Mutating a nanobody against a PIG-L family deacetylase

The target is a PIG-L family deacetylase from Nocardiaceae, and the binder is a nanobody (VHH).

Target sequence: MIDLDDEGTPAHLWTAWGAEHRALEIESCQRLVVVAPHPDDEILGAGGLIALARSNDIPVTVVIVTDGEGAYPGSASYTPRALASLRIEESRRAARVVGAQAPTRLGFPDGAVGSREDELTSALRGVLFRETGPDVWCATTWRNDGHPDHEAVGRATAAACTSSGATLLEFPVWMFQWAHPDDSVVPSDRARTLALPAKIVRTKLAAIDEYSSQTIAASTHPADRPILPPHVLERFAGRSETFFV

Starting nanobody: EVQLVESGGGLVQAGGSLRLFCAASGFSISGYPMAWLRQAPGKRREWVADISRTGFAFYADSVKDRFTISRDNAKNTVSLQMNSLKPEDTAIYFCARIRLVGLDFDPEDEDEYDYWGQGTQVTVSS

Predicted complex (target, then binder):
């Protein structure tokens, strides 16, 4: 599905694309919920938003749907159980870096979220039970991001937000790899750009650092090549984040 | 037994270049962000650059585009390439280990660093 040996679309094209959009203004946000399919998605797509919200004393709840145990099939270094335990701890450290409380874990199977999408929608409605109205923001992966888990989480979160009235924000993750800014599938008319002060960028990058299982090769074995190599990380290291509203 | 040892300092003419090295022992730098700071005579110690565990680099405005921080985790070293040196770059340069980067991290606050080297002198003549 996602081919990490493919360099994909250069980060500078997305930087230029992002500069064209209206600003996302955090002033109307009273509470932020971030729903991530796998541990790291919440930081890659919304780590700046989380850090900025926390620097303004806005409460943030991070919900992580799977433990990310399936990221390294055939690994010489990780079993799925060991990787899950490692990624859970990494996510707790990343949350501390951005000033959020420990994430809520839902424990859905990595790679199979779509088969339990109705169950996920029900769980997310429970998370949002007391989080009603448009001043509650709920950020999640874009419904067409290209990864089946990301798309399922996006749909389930959208349904939960319809029930609660929370404002949905969708962040791309894998779109940056496979799409081009000029592609009609990219919903540029819905795009908003959150500008990140330099201190917030530093905080986001420090949180990405906590996911060493995703950024650093565990061994020289080909199956242990990192999911987030430098050319992928470059797309998330800029001075902005993009959300579809 | 944590030690940081700087080297590569010396006297250089304005416009010249130097490369500083920091050799770490007693711990693996792969687990920590690392920094360079400097102290000119009669001045407070100031942050110059730092580098995250995965290689994200940050620079003080006064050195941006002239200095490059890098790390070699296999050799357990951090380096600082200094180009286009100016007399105002004259200082003792210190390697330091960053304890933790979080929402309230301030690179100019000396409490952010838990281990320091002895420093290496850089003198830039006009």
């Amino acid at each position: 599905m996602i081919d990490l040996d493919d360099e994909g679309t250069p980060a500078h094209l997305w930087t230029a694309w992002g500069a064209e959009h209206r600003a996302l203004e955090i002033e109307s946000c009273q509470r932020l919920v971030v729903v991530a399919p796998h541990p790291d998605d919440e930081i890659l797509g919304a780590g700046g938003l989380i850090a900025l919200a926390r620097s303004n004393d806005i409460p943030v709840t991070v919900v992580i749907v799977t433990d990310g145990e399936g990221a390294y099939p055939g690994s010489a270094s990780y079993t799925p159980r060991a990787l899950a335990s490692l990624r859970i701890e990494e996510s707790r450290r990343a949350a501390r870096v951005v000033g959020a409380q420990a994430p809520t874990r839902l424990g859905f199977p990595d790679g199979a979220v779509g088969s339990r999408e109705d169950e996920l929608t029900s769980a997310l409605r429970g998370v949002l039970f007391r989080e009603t109205g448009p001043d509650v923001w709920c950020a999640t992966t874009w419904r067409n991001d290209g990864h089946p888990d990301h798309e399922a989480v996006g749909r389930a979160t959208a349904a939960a937000c319809t029930s609660s009235g929370a404002t949905l924000l969708e962040f791309p993750v894998w779109m940056f790899q496979w799409a081009h800014p000029d592609d009609s599938v990219v919903p540029s008319d819905r795009a908003r750009t959150l500008a990140l002060p330099a201190k917030i960028v530093r905080t986001k990058l420090a949180a990405i650092d906590e996911y060493s299982s995703q950024t650093i090769a565990a061994s020289t074995h080909p199956a242990d090549r990192p999911i987030l190599p430098p050319h992928v990380l470059e797309r998330f290291a800029g001075r902005s984040e993009t959300f579809f509203v | 037994e944590v030690q940081l040892v700087e080297s590569g300092g010396g006297l250089v003419q304005a416009g010249g270049s130097l490369r500083l090295f920091c050799a770490a022992s007693g711990f693996s730098i792969s687990g920590y962000p690392m920094a360079w700071l400097r102290q000119a005579p009669g001045k407070r110690r100031e942050w110059v650059a730092d580098i995250s565990r995965t290689g994200f680099a940050f620079y003080a405005d006064s050195v941006k585009d002239r200095f490059t921080i890098s790390r070699d985790n296999a050799k357990n070293t951090v380096s600082l390439q200094m180009n286009s040196l100016k007399p105002e770059d004259t200082a003792i340069y210190f390697c330091a280990r960053i304890r933790l980067v979080g929402l309230d991290f301030d690179p100019e606050d000396e409490d952010e660093y838990d281990y320091w080297g002895q420093g290496t002198q850089v003198t830039v003549s006009s």

The site is mostly helical. It centres on target residues A198 to E210, where the charged R202 and D209 flank the nonpolar L205 and A206, and extends to patches around target A51, V97 and L233. Numbering is sequential along each chain and follows no antibody scheme. All structures and binding outcomes here are computed predictions, and none comes from an experiment.

Each design is compared with the template, meaning the best design so far. The starting nanobody is the first template.

1. Where F56V is made, the nanobody's predicted affinity falls steeply. In the template, this CDR2 phenylalanine lies against target L205, L233 and A237. With valine, the complex cannot be modelled reliably, so its contacts are unknown. A short side chain probably cannot cover this hydrophobic patch, and F56 stays.

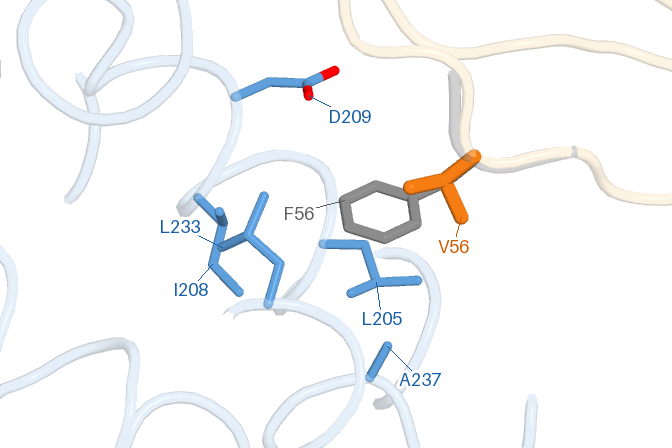
F56V laid onto the template's pose near target L205, L233 and A237, with the old side chain in gray, the new one in orange and target residues in blue. Throughout, dashed lines are the polar contacts of just the one model drawn; a bond that most other predictions lack is treated as absent in the text.

2. F58I, applied to the template, yields a binder predicted to be tighter. The CDR2 phenylalanine contacts target R202 and L205, and isoleucine keeps both while also reaching V201. Nearby, binder D50, T54 and F56 gain packing against target R202, L233 and E234, respectively. The smaller aliphatic side chain may let the whole loop settle more closely. This design becomes the template.

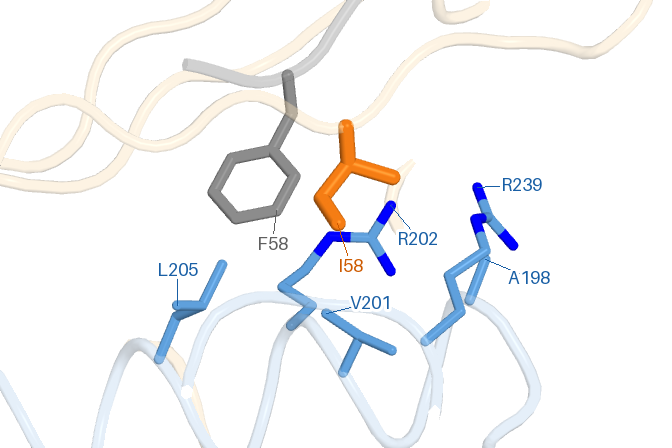
F58I beside target V201, R202 and L205.

3. With L103I, the modelled association with the target deteriorates sharply. This CDR3 leucine rests against target A51, R54 and S55, while its backbone hydrogen bonds to target V97 and K199. The isoleucine variant has no dependable placement on the target. The two residues are equal in size, so branching next to the backbone may be what spoils the fit. The template keeps L103.

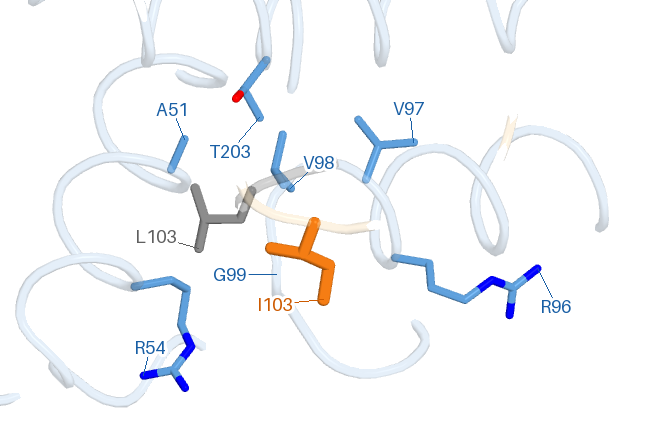
L103I among target A51, R54, V97 and T203.

4. Bottom line on R53K: improved predicted binding. In the template, this CDR2 arginine forms a salt bridge with target D209 and hydrogen bonds to that residue's backbone. Lysine gives up both, retaining the packing and the hydrogen bond from its own backbone to D209. These contacts do not explain the gain. R53K is carried forward.

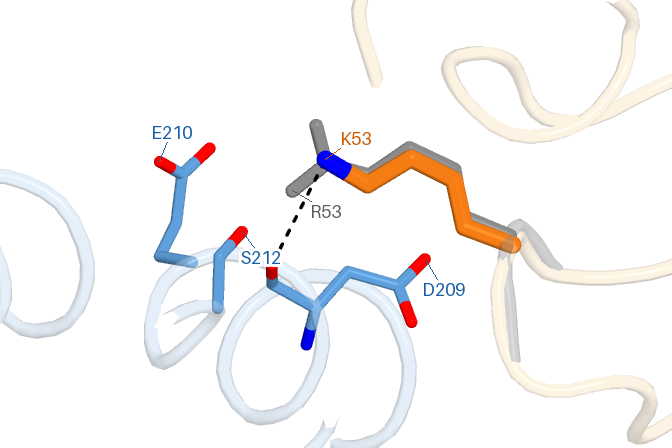
R53K near target D209, E210 and S212.

5. G102R is a large loss for computed binding. The CDR3 glycine only grazes target V97 and T203, whereas arginine brings a positive charge close to target R202. The nanobody shifts, and binder T54 loses its backbone hydrogen bond to target D209 and its packing against T215 and L233. Charge repulsion and added bulk are both plausible causes. The mutation is dropped.

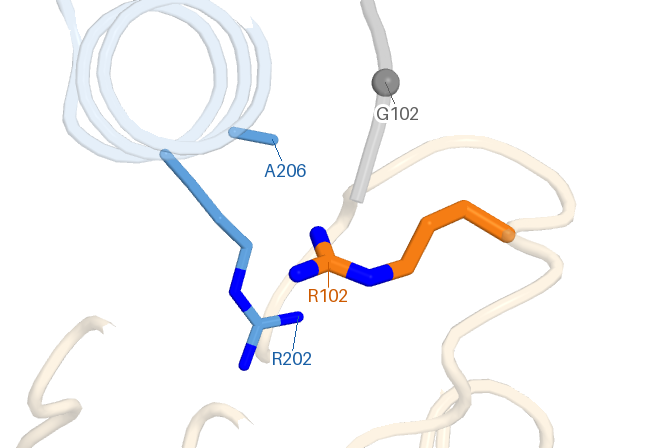
G102R near target R202 and A206, with the template laid onto the new pose.

6. For the F105W variant, binding is expected to deteriorate greatly. Either ring at this CDR3 position lies against target R202. With tryptophan, however, binder L103 loses its backbone hydrogen bond to target K199 and its contact with T203. Accommodating a differently shaped ring seems to disturb the neighbouring part of the loop, and F105 stays.

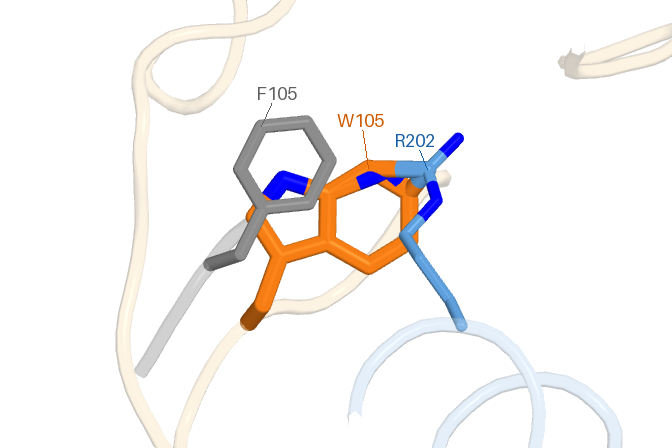
F105W beside target R202.

7. Where P33F is made, predicted affinity climbs. The CDR1 proline has no consistent contact with the target, but phenylalanine reaches target R202, L205 and A206. Covering this largely nonpolar stretch of helix apparently outweighs the loss of the hydrogen bond between the backbone of binder T54 and target D209. P33F joins F58I and R53K in the template.

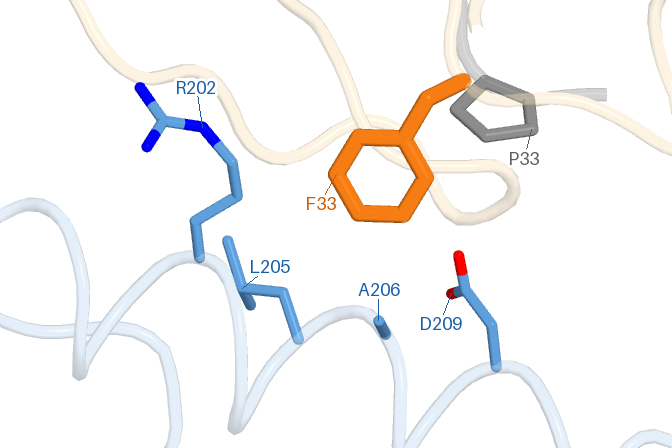
P33F facing target R202, L205, A206 and D209.

8. S52T, applied to this template, yields a far looser binder in the prediction. The CDR2 serine sits at the edge of contact with target L205 and D209. Threonine presses against L205, but binder F33 loses its hold on target R202 and L205, and binder T54 parts from target T215. The extra methyl group may compete with F33 for space. Serine is retained.

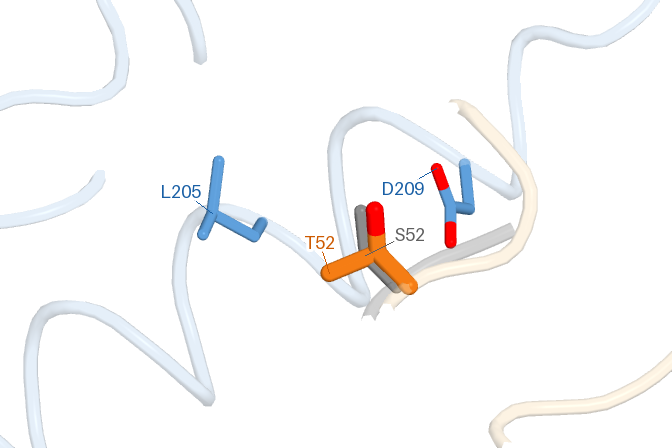
S52T beside target L205 and D209.

9. With P107Y, the computed association weakens greatly. This CDR3 proline only brushes target R202, whereas tyrosine packs against it. Binder I58 also gains contact with target A198, while binder T54 loses target T215. These changes do not readily explain so large a drop, though proline's rigidity may help shape the loop. The template is unchanged.

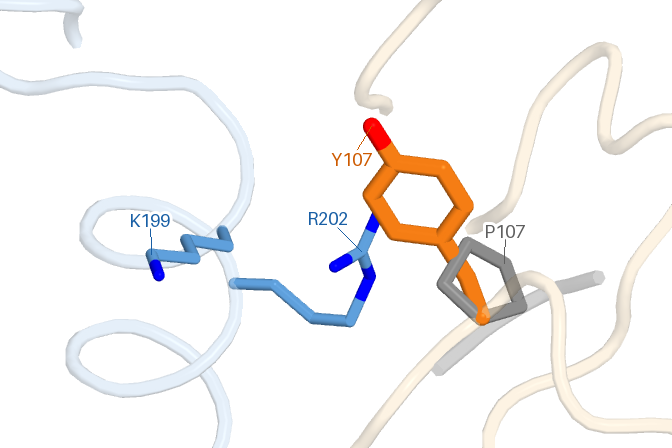
P107Y near target K199 and R202.

10. Bottom line on V101I: predicted binding is essentially unaffected. Valine and isoleucine at this CDR3 position both contact target R202 and A206. There seems to be room for the extra carbon but nothing new for it to reach, and the template keeps valine.

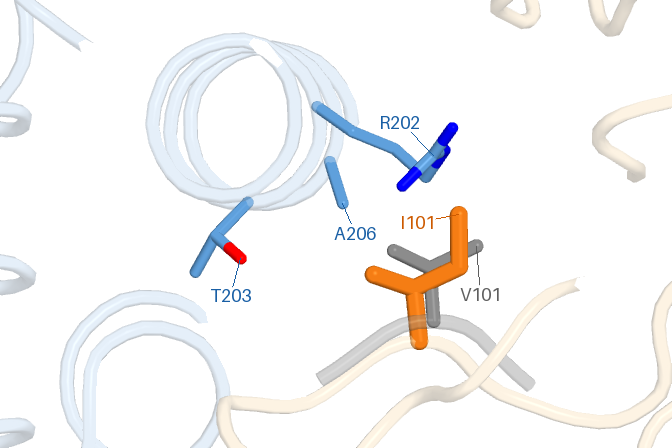
V101I beside target R202, T203 and A206.

11. S52Y is a heavy loss for modelled binding. Unlike the lightly engaged serine, tyrosine hydrogen bonds to the backbone of target R202 and lies across R202, L205, A206 and D209. Binder F33 and T54 gain contacts with target D209, as does binder W47 with target R202. Yet F33 again loses target R202 and L205, and binder D50 no longer packs against R202. As with threonine, a larger residue here appears to crowd F33, so serine stays.

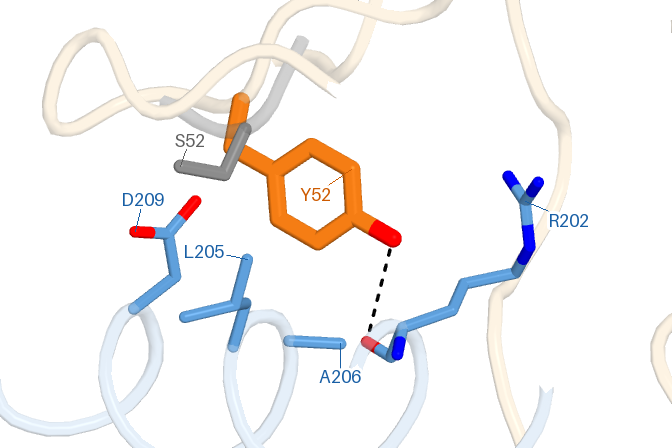
S52Y facing target R202, L205, A206 and D209.

12. For the K53R variant, binding is predicted to persist about unchanged. Restoring arginine keeps lysine's contacts with target D209 and adds a hydrogen bond to that residue's backbone. Lysine's earlier advantage is not evident now that binder F33 is present, so it may depend on the surrounding residues. K53 remains in the template.

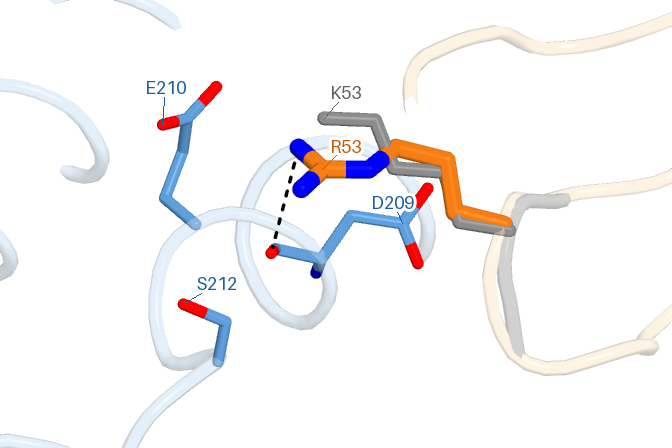
K53R near target D209, E210 and S212.

13. Where F33Y is made, computed affinity drops sharply. Tyrosine hydrogen bonds to the backbone of target R202 and A206 and still rests on A206, but it loses phenylalanine's packing against R202 and L205. Placing the polar hydroxyl probably pulls the ring out of its nonpolar seat, at a cost the hydrogen bonds do not repay. F33 is kept.

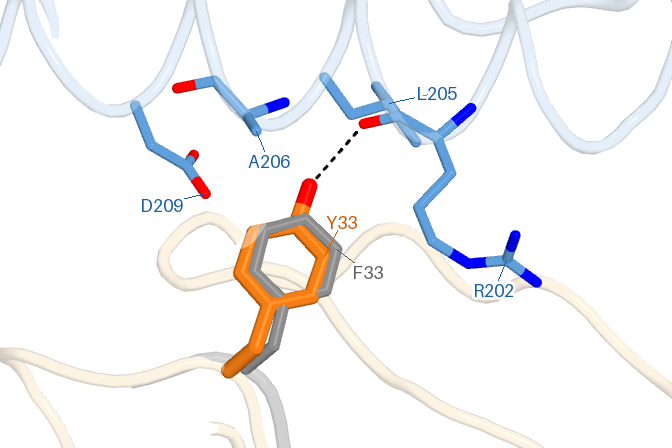
F33Y facing target R202, L205, A206 and D209.

14. I58L, applied to the template, yields a binder predicted to be roughly equivalent. Leucine keeps isoleucine's contacts with target V201 and R202 but not L205, while binder T54 regains its backbone hydrogen bond to target D209. Both aliphatic residues reach V201, which the original phenylalanine does not, and this may be why either serves. Isoleucine stays.

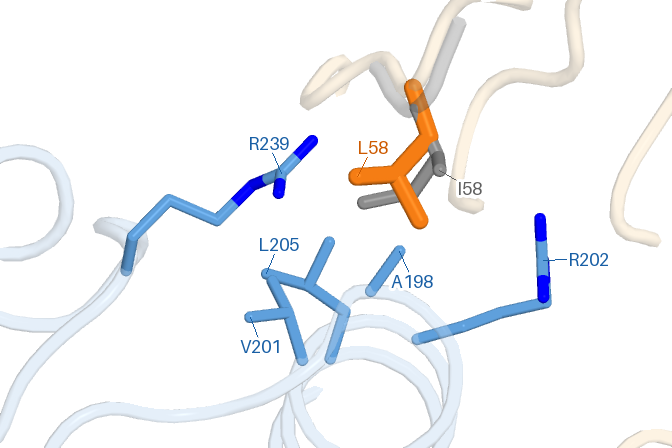
I58L beside target V201, R202 and L205.

15. With F56W, the modelled association deteriorates. Tryptophan covers target L205, L233, E234 and A237 just as phenylalanine does, but binder F33 loses contact with target R202. The penalty is milder than for valine, suggesting that this patch suits an aromatic ring and fits the smaller one better. The mutation is not kept.

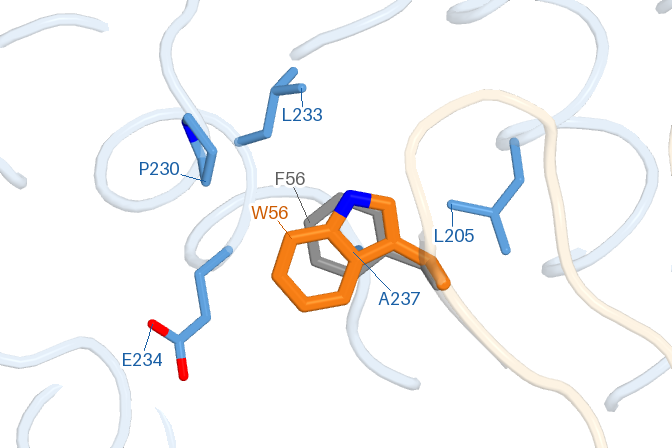
F56W among target L205, L233, E234 and A237.

16. Bottom line on F105L: much poorer predicted binding. Leucine still lies against target R202, adds a hydrogen bond to it from the binder backbone, and reaches target T203. Binder W47 and I58 gain contact with target A198, and binder I98 with target R202. However, binder D50 loses its packing against R202, and binder T54 loses target T215 and L233. Together with the tryptophan result, this suggests that phenylalanine's shape keeps other contacts in register. F105 remains.

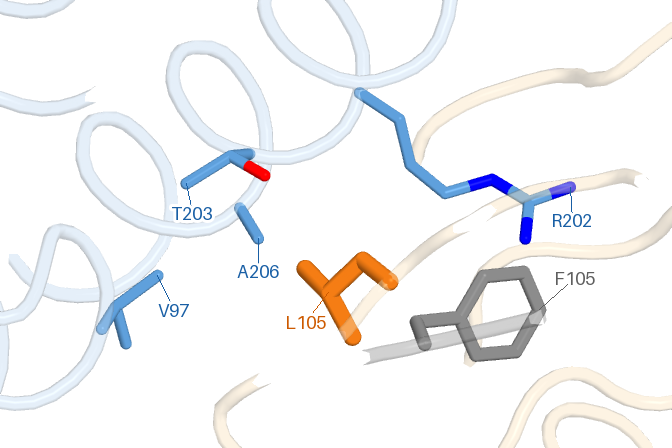
F105L near target V97, R202, T203 and A206.

17. Y59L is predicted to be binding-neutral. Neither tyrosine nor leucine at this CDR2 position makes lasting contact with the target, which is consistent with the lack of effect. The template keeps Y59.

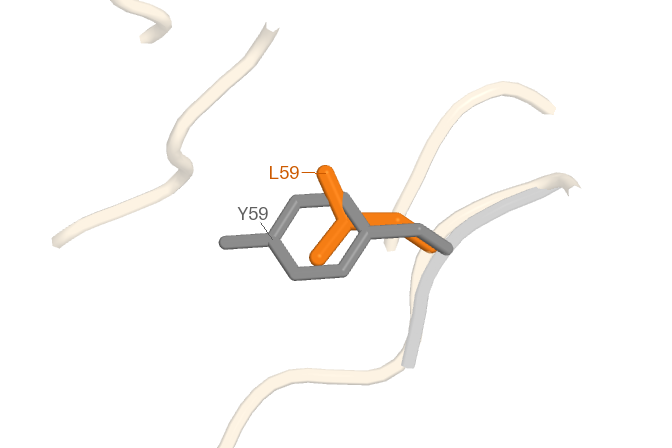
Y59L, with no target residue close enough to be drawn.

The best design overall is P33F/R53K/F58I. It is predicted to bind far better than the starting nanobody, and its interface is modelled with confidence.

Final nanobody: EVQLVESGGGLVQAGGSLRLFCAASGFSISGYFMAWLRQAPGKRREWVADISKTGFAIYADSVKDRFTISRDNAKNTVSLQMNSLKPEDTAIYFCARIRLVGLDFDPEDEDEYDYWGQGTQVTVSS

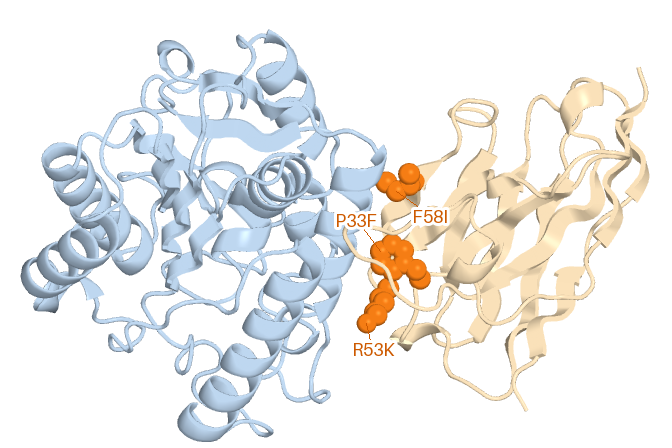
The final complex, with the target in pale blue, the nanobody in pale orange and the side chains of P33F/R53K/F58I as orange spheres.

The predictions favor a binder that lays well-fitted nonpolar side chains along the target helix from V201 to A206. On the binder, that means phenylalanine at 33 and 105, isoleucine or leucine at 58, and valine or isoleucine at 101. Binder F56 extends this surface toward target L233 and A237, and binder L103 covers the patch around target A51 and R54. Polar contacts complete the interface: binder D50 forms a salt bridge with target R202, while binder T54 and the backbone of a lysine or arginine at 53 hydrogen bond to target D209.

The predictions also favor keeping the binder's small S52 and G102 and its rigid P107, although they hardly contact the target. They disfavor arginine at 102 beside target R202, a hydroxyl on the ring at 33, isoleucine at 103, and either tryptophan or the smaller aliphatic residues tried at 56 and 105. At this site, a mutation that adds contacts of its own often weakens predicted binding when it disturbs those already in place.